# Minibinder edits against a Mycobacteriaceae DUF732 domain-containing protein

Target sequence: MADNADSKFLNGLSYLRDTGFDVKDYNRGELIATGHLVCNLFDQGKDSPTVTGAVVGKLNMWGVRNPSYNATWIVKGATSSYCPAHNAKTGPI

Starting binder sequence: MSSKEQEAIVKLFEKLSKGFIKALKEAEKMKLSDLGKLSSKQMEKLFNKNRPKLTEVIKKILEKEGFDGDPDEVFDYLAEVFVAML

Structure prediction before any mutation:
Amino acid sequence: MADNADSKFLNGLSYLRDTGFDVKDYNRGELIATGHLVCNLFDQGKDSPTVTGAVVGKLNMWGVRNPSYNATWIVKGATSSYCPAHNAKTGPI
Amino acid sequence: MSSKEQEAIVKLFEKLSKGFIKALKEAEKMKLSDLGKLSSKQMEKLFNKNRPKLTEVIKKILEKEGFDGDPDEVFDYLAEVFVAML
């Protein structure tokens, strides 16, 4: 189940290549850990813009273009793959 | 919260994280790639070493953008985010 969730998450991110986030350029473990960070922050009661802001910070650390746009989709992918109980926080899926 | 309000908060974090990273790079005379090589413990030490400068950068960005958040709380959040997964 966890391996399938990781594949689902990473495959969902492949669509961000055209917006400046190519999954192949980044460490797989760090991407998966970012997905879990999203879920952990929502579990702590953080709201959606705060959680998205955390992912923006990670993307800025990695030098990713369009960090706000890409972060929004990473958050949606993470809740879909790792914490579906939080899906309502990320807007329509 | 409206889509516009959410977008404004995310943009604020974009500015905060960019300013945080820039100030750290300048203080430590490091490239972004050099930061990515640090362990979580090393990164935490650099953040703590530079807390006064990083907190001041955060404060100025919050003031410029019209947010009245606590710079120390924002520092703690950003530091935790940058360290949590390295």

All structures and binding effects described here come from computation rather than measurement.

## Candidate 1: Ala84Tyr

Ala84Tyr is predicted to destabilize the complex greatly. Ala84, in the loop at the binder's C-terminus, only grazes target Leu37. Tyrosine offers much more surface, but this candidate has no reliable docked structure, so the contacts cannot explain the loss.

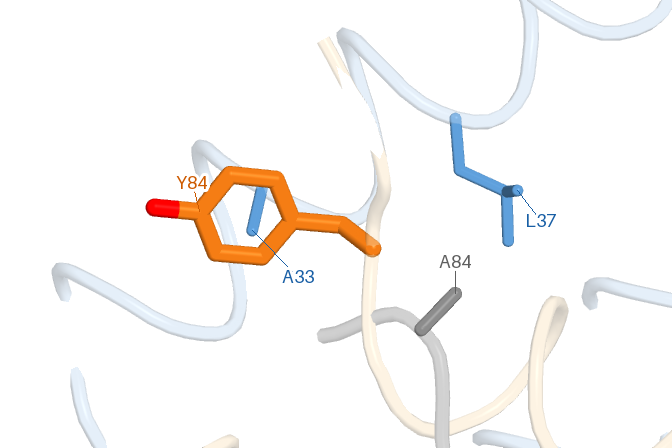
Ala84Tyr near target Ala33 and Leu37, with the old side chain gray, the new one orange and target residues blue. Here and below, any dashes link polar atoms that lie close in one sampled model; a bond that most other predictions lack is treated as absent in the text.

## Candidate 2: Gln6Ala

With Gln6Ala, the binder is predicted to bind worse than the starting design. Both side chains, in binder helix 1, rest against target Pro49, although alanine probably covers less of its ring. Elsewhere, binder Leu35 loses contact with target Met61, which hints at a shift in the whole binder.

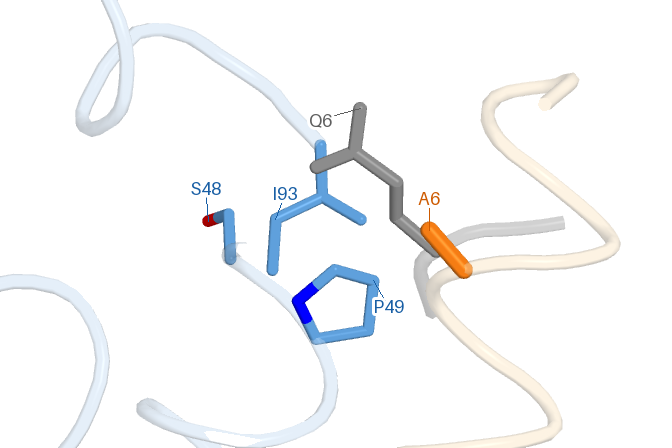
Gln6Ala with target Ser48, Pro49 and Ile93.

## Candidate 3: Lys18Gln + Ala84Tyr

This pair is predicted to bind much worse. Binder Lys18, in helix 1, lies against target Asn60, and glutamine shortens it and removes its charge. No dependable placement emerges. Ala84Tyr alone already has this effect, so little is learned about position 18.

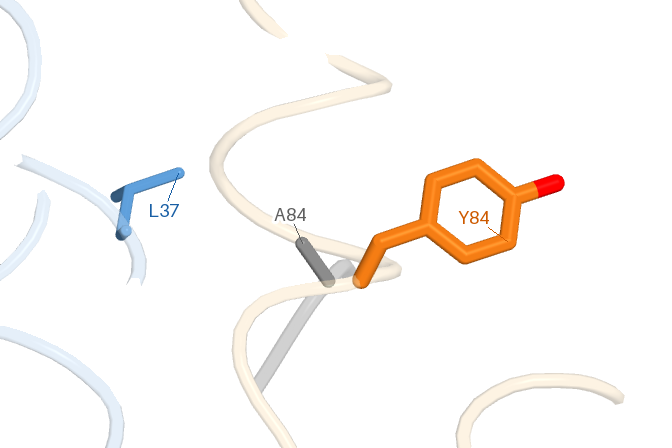
Ala84Tyr, from the paired edit, beside target Leu37.

## Candidate 4: Ile21Gln + Phe82Gln

A large destabilization is predicted for Ile21Gln + Phe82Gln. Ile21 in binder helix 1 touches target Asn60 and Met61, while Phe82 in helix 4 covers target Gly57 and Met61. With both replaced, the binder's position becomes uncertain. Polar amides are probably poor partners for the methionine, but neither edit can be blamed individually.

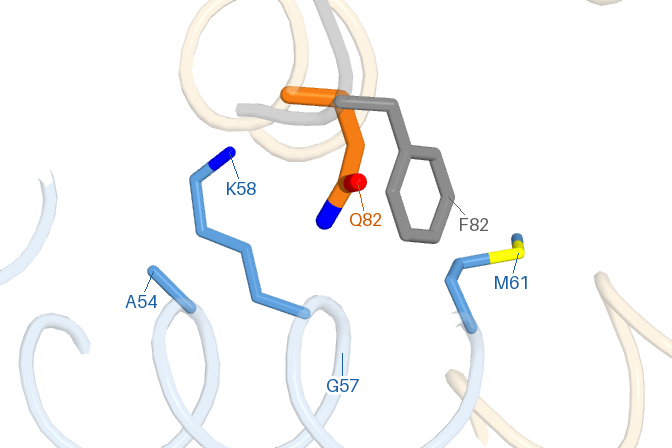
Phe82Gln with target Ala54, Gly57, Lys58 and Met61.

## Candidate 5: Gln6Thr + Val10Leu

Together, these helix 1 edits are predicted to destabilize the complex severely. Binder Gln6 meets target Pro49, and binder Val10 sits among target Pro49, Thr52 and Ser68. The candidate does not dock convincingly. Leucine may crowd that space, or threonine, branched near the backbone, may suit the helix poorly.

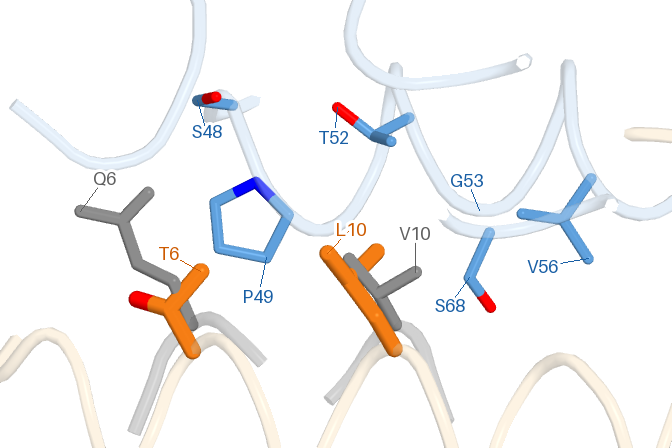
Gln6Thr + Val10Leu with target Pro49, Thr52, Ser68 and their neighbours.

## Candidate 6: Phe13Leu

Phe13Leu is predicted to bind far worse. In binder helix 1, Phe13 lies over target Gly53, where the lack of a side chain leaves the helix surface exposed. A flat ring plausibly covers such a spot better than branched leucine, though there is no trustworthy structure of the variant to confirm it.

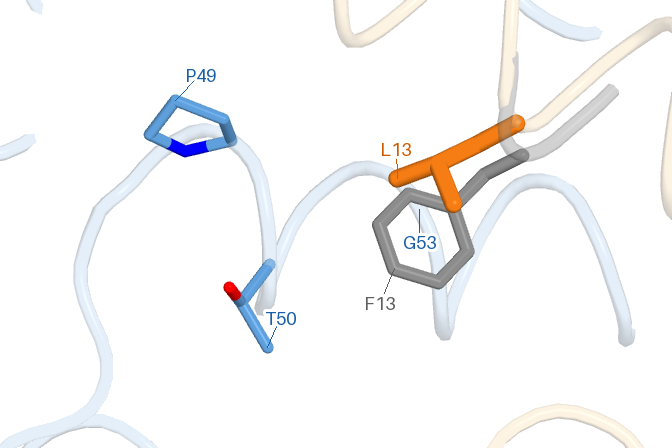
Phe13Leu with target Pro49, Thr50 and Gly53.

## Candidate 7: Glu14Arg

The prediction for Glu14Arg is a much less stable complex. Glu14, in binder helix 1, contacts target Val56 and Pro67, hydrogen-bonds to target Ser68, and shares a backbone hydrogen bond with target Asn60. Arginine is longer, reverses the charge and donates hydrogen bonds where glutamate accepts them. Any of these differences could explain why no clear binding position remains.

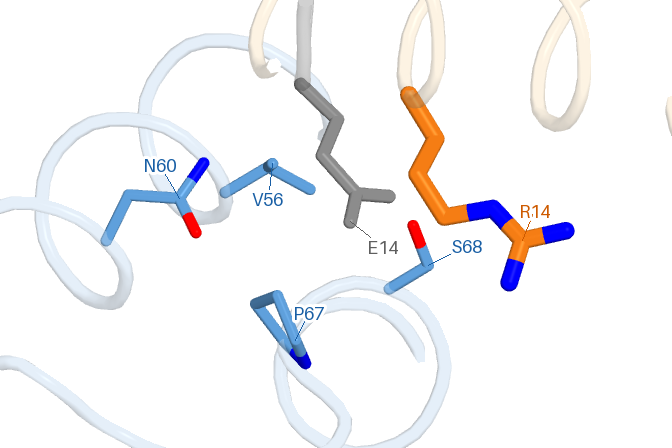
Glu14Arg with target Val56, Asn60, Pro67 and Ser68.

## Candidate 8: Gln6Leu

Gln6Leu is also predicted to bind much worse. Leucine might seem a natural partner for target Pro49, yet the binder no longer docks reliably. The original contacts do not say why, but hydrophobicity alone appears insufficient here.

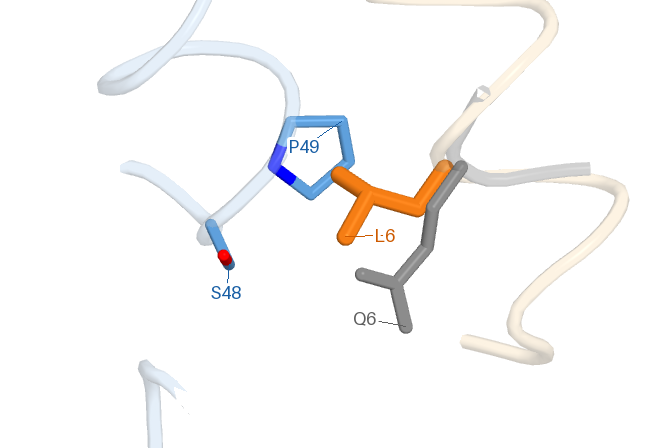
Gln6Leu near target Ser48 and Pro49, with the variant overlaid on the earlier design's pose.

## Candidate 9: Glu14Asp + Gly36Ala

Glu14Asp + Gly36Ala is predicted to stabilize the complex greatly, and the candidate becomes the best design so far. Binder Asp14 keeps the contact with target Val56 and hydrogen-bonds to target Asn60, giving up target Pro67 and Ser68. In binder helix 2, Gly36 has no persistent contact, whereas Ala36 brushes target Met61. Neighbouring binder Leu35 loses its contact with that methionine.

The shorter acid may let helix 1 sit more closely, and alanine, which favors helices more than glycine does, may steady helix 2. The gain cannot be divided between the edits, and both are carried forward.

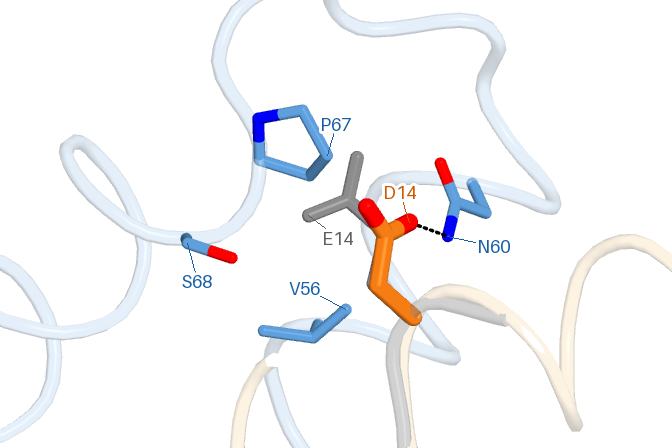
Glu14Asp with target Val56, Asn60, Pro67 and Ser68.

## Candidate 10: Ile9Leu + Phe13Tyr

Compared with the new best design so far, this pair is predicted to bind worse. Local contacts persist in binder helix 1: position 9 touches target Pro49, and the ring at 13 covers target Thr50 and Gly53. However, binder Tyr77 loses contact with target Leu41. The altered branching or the added hydroxyl may nudge the binder out of place.

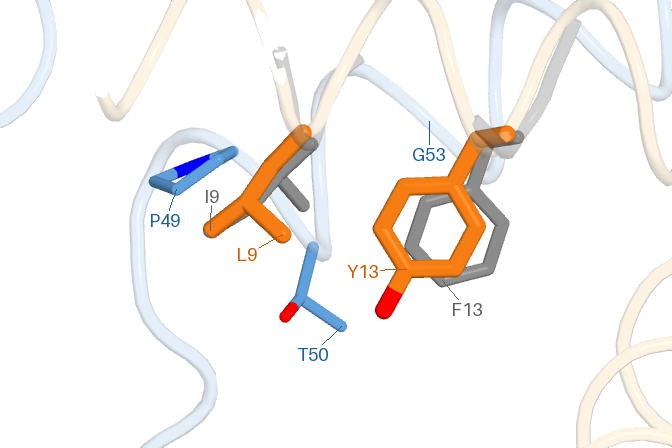
Ile9Leu + Phe13Tyr with target Pro49, Thr50 and Gly53.

## Candidate 11: Met1Val + Asp14Glu

These edits are predicted to destabilize the complex sharply. Met1, at the binder's N-terminus, only skims target Asp47 and Pro49, while binder Asp14 hydrogen-bonds to target Asn60. The variant has no credible docked arrangement. Restoring the longer acid is the likelier cause given its closer involvement, but the edits are not separated.

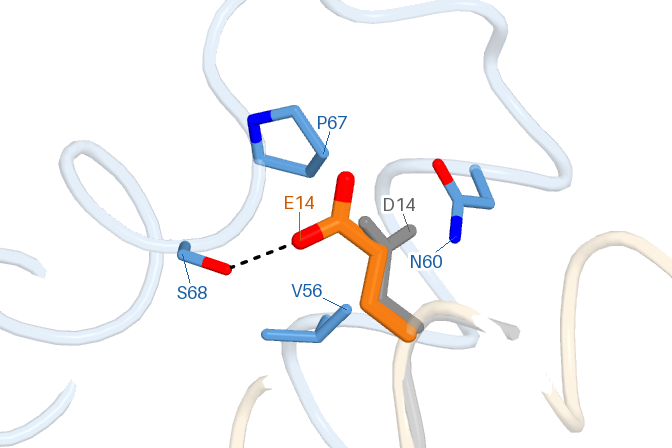
Asp14Glu with target Val56, Asn60, Pro67 and Ser68.

## Candidate 12: Asp14Ser

With Asp14Ser alone, predicted binding is far worse, and the binder's placement is unresolved. Serine can form hydrogen bonds, but it lacks the charge and may not reach target Asn60 or cover target Val56. Being small and polar appears not to be enough.

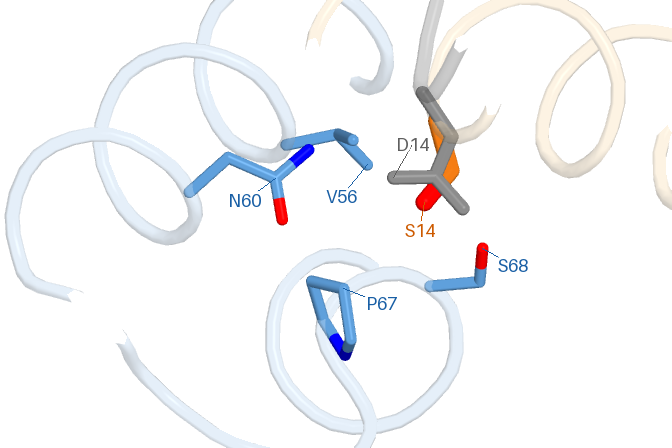
Asp14Ser with target Val56, Asn60, Pro67 and Ser68.

## Candidate 13: Val10Met

Val10Met is predicted to destabilize the complex substantially. The binder's methionine still touches target Thr52 and Ser68 but loses valine's contact with target Pro49. A new backbone hydrogen bond between binder Val81 and target Lys58 does not make up the loss. Compact valine seems to fit this space better than a long, flexible chain.

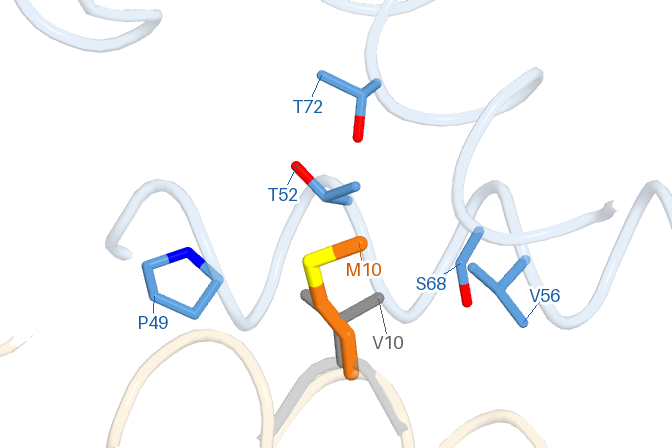
Val10Met with target Pro49, Thr52, Val56, Ser68 and Thr72.

## Candidate 14: Leu32Asn

The binder carrying Leu32Asn is predicted to bind much worse. Leu32, in its helix 2, presses against target Met61, whereas asparagine makes no lasting contact. Binder Tyr77 also leaves target Leu41. This single edit suggests that the methionine needs a nonpolar partner here.

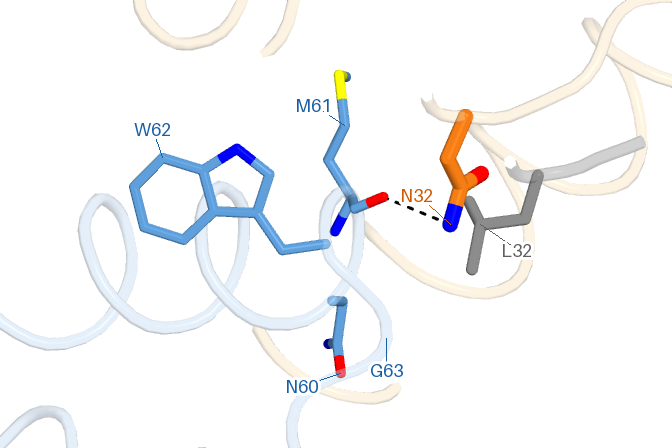
Leu32Asn with target Asn60, Met61, Trp62 and Gly63.

## Candidate 15: Ile9Ala + Asp14Glu

A large loss of stability is predicted for Ile9Ala + Asp14Glu. Alanine removes most of the binder side chain that meets target Pro49, and glutamate lengthens the one facing target Val56 and Asn60. No reliable complex results. As in candidate 11, the return to glutamate has a companion edit, so its own cost remains unknown.

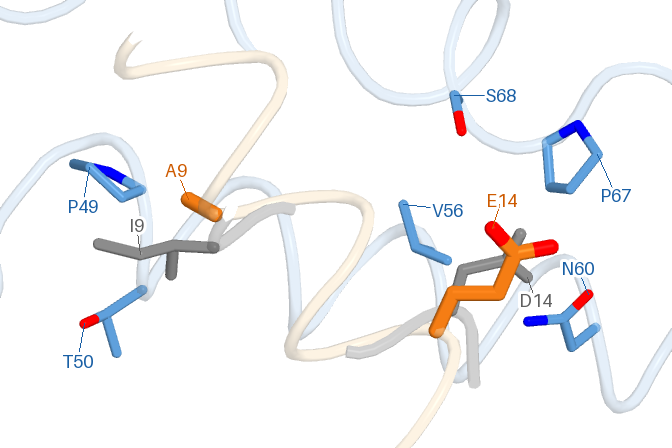
Ile9Ala + Asp14Glu with target Pro49, Val56, Asn60 and nearby residues.

## Candidate 16: Ala84Tyr

On the binder containing Asp14 and Ala36, Ala84Tyr is predicted to stabilize the complex, and it joins the best design so far. Where alanine only grazes target Leu37, tyrosine lies against target Ala33, His36, Leu37 and Asn40, and shares a backbone hydrogen bond with target Lys58. Binder Val81 gains a backbone hydrogen bond with that lysine too.

The broad ring extends the interface along another target helix, which probably explains the gain. The same edit is strongly unfavorable in candidate 1, so its predicted value depends on Asp14, Ala36 or both. They may seat the binder so that the ring fits.

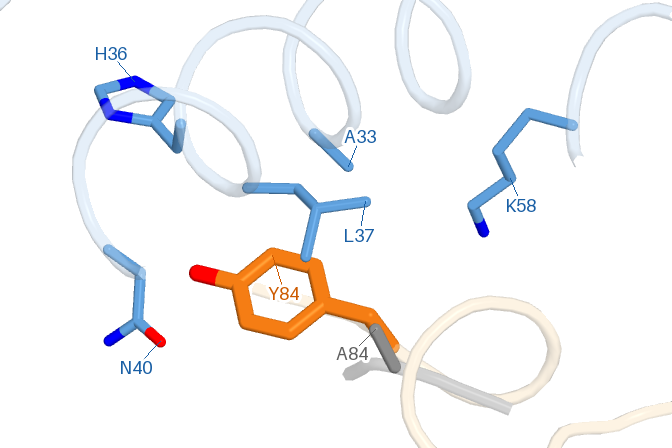
Ala84Tyr with target Ala33, His36, Leu37, Asn40 and Lys58.

## Candidate 17: Phe13Lys + Asp14Tyr

Against the Tyr84 design, this pair is predicted to bind far worse, with no convincing docked structure. Lysine replaces the binder's ring over target Thr50 and Gly53 with a charged chain, and tyrosine puts a bulky ring where a short acid meets target Asn60. Either could disrupt the fit.

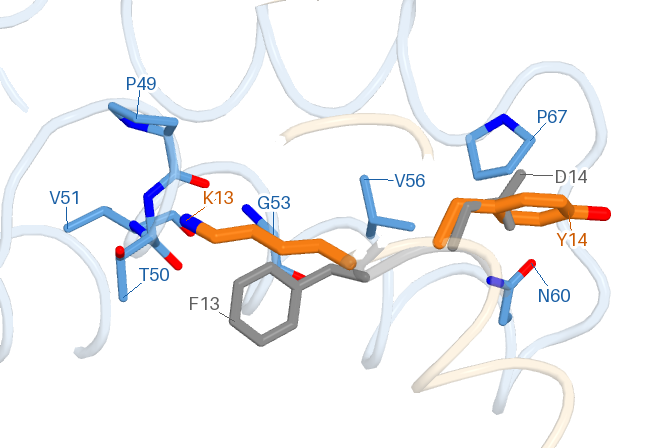
Phe13Lys + Asp14Tyr near target Thr50, Gly53, Val56 and Asn60, with the variant overlaid on the earlier design's pose.

## Candidate 18: Ile9Leu

On its own, Ile9Leu is predicted to destabilize the complex greatly. Leucine still touches target Pro49, but distant contacts disappear: binder Tyr77 with target Lys46, binder Val81 packing with target Lys58, and binder Tyr84 with target Ala33. Isoleucine's shape may therefore help orient the whole binder. This edit could also account for the loss in candidate 10, although that binder lacks Tyr84.

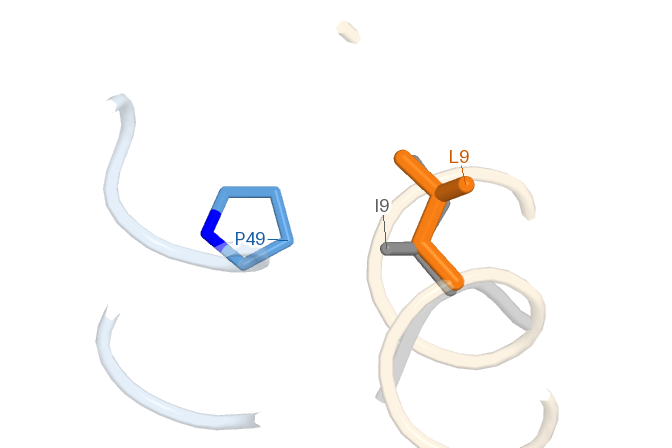
Ile9Leu beside target Pro49.

## Candidate 19: Tyr77Phe

Tyr77Phe is predicted to leave binding essentially unchanged, and tyrosine stays. In binder helix 4, phenylalanine keeps the contacts with target Leu41, Thr50 and Ala54, but loses target Lys46 and the hydrogen bond to the backbone of target Thr50. The ring thus seems to matter more than the hydroxyl.

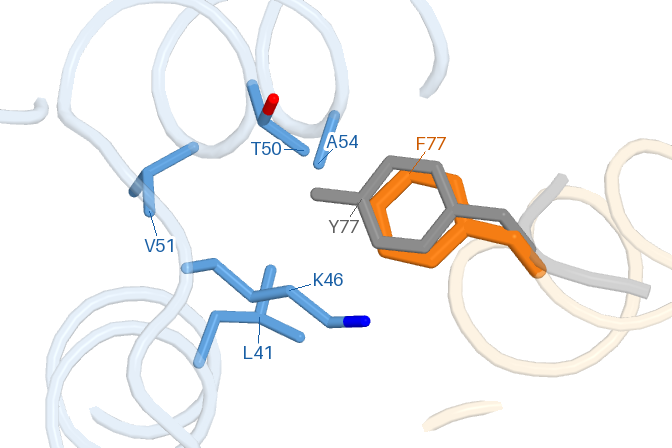
Tyr77Phe with target Leu41, Lys46, Thr50, Val51 and Ala54.

## The final design

The best design overall carries Glu14Asp + Gly36Ala + Ala84Tyr. It is predicted to bind far better than the starting design, with a confidently modelled interface.

Final binder sequence: MSSKEQEAIVKLFDKLSKGFIKALKEAEKMKLSDLAKLSSKQMEKLFNKNRPKLTEVIKKILEKEGFDGDPDEVFDYLAEVFVYML

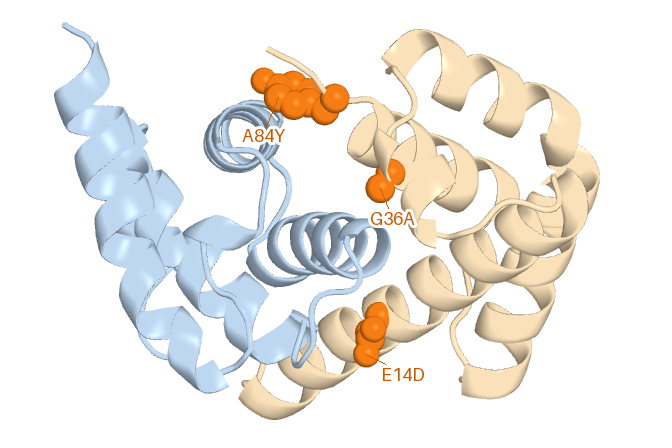
The final complex, with the target pale blue, the binder pale orange and the side chains that differ from the start as orange spheres.

## What this target wants from a binder

The predictions favor close packing along the target helix from Pro49 to Met61. At the Pro49 end, they favor binder Gln6, Ile9 and Val10, with the branched shapes of the last two preserved. Binder position 13 does best with phenylalanine over target Thr50 and Gly53. At position 14, they favor a short acid that hydrogen-bonds to target Asn60, although aspartate's gain is seen only together with Ala36.

Around target Met61, the predictions favor nonpolar side chains: binder Leu32 and, on joint evidence, Ile21 and Phe82. An aromatic ring at binder position 77 covers target Leu41, Thr50 and Ala54, with or without a hydroxyl. Binder Tyr84 adds packing on the target helix from Ala33 to Asn40, but helps only in the design with Asp14 and Ala36.

The predictions argue against polar replacements around target Met61, serine or arginine at binder position 14, and even conservative hydrophobic swaps at binder positions 9, 10 and 13.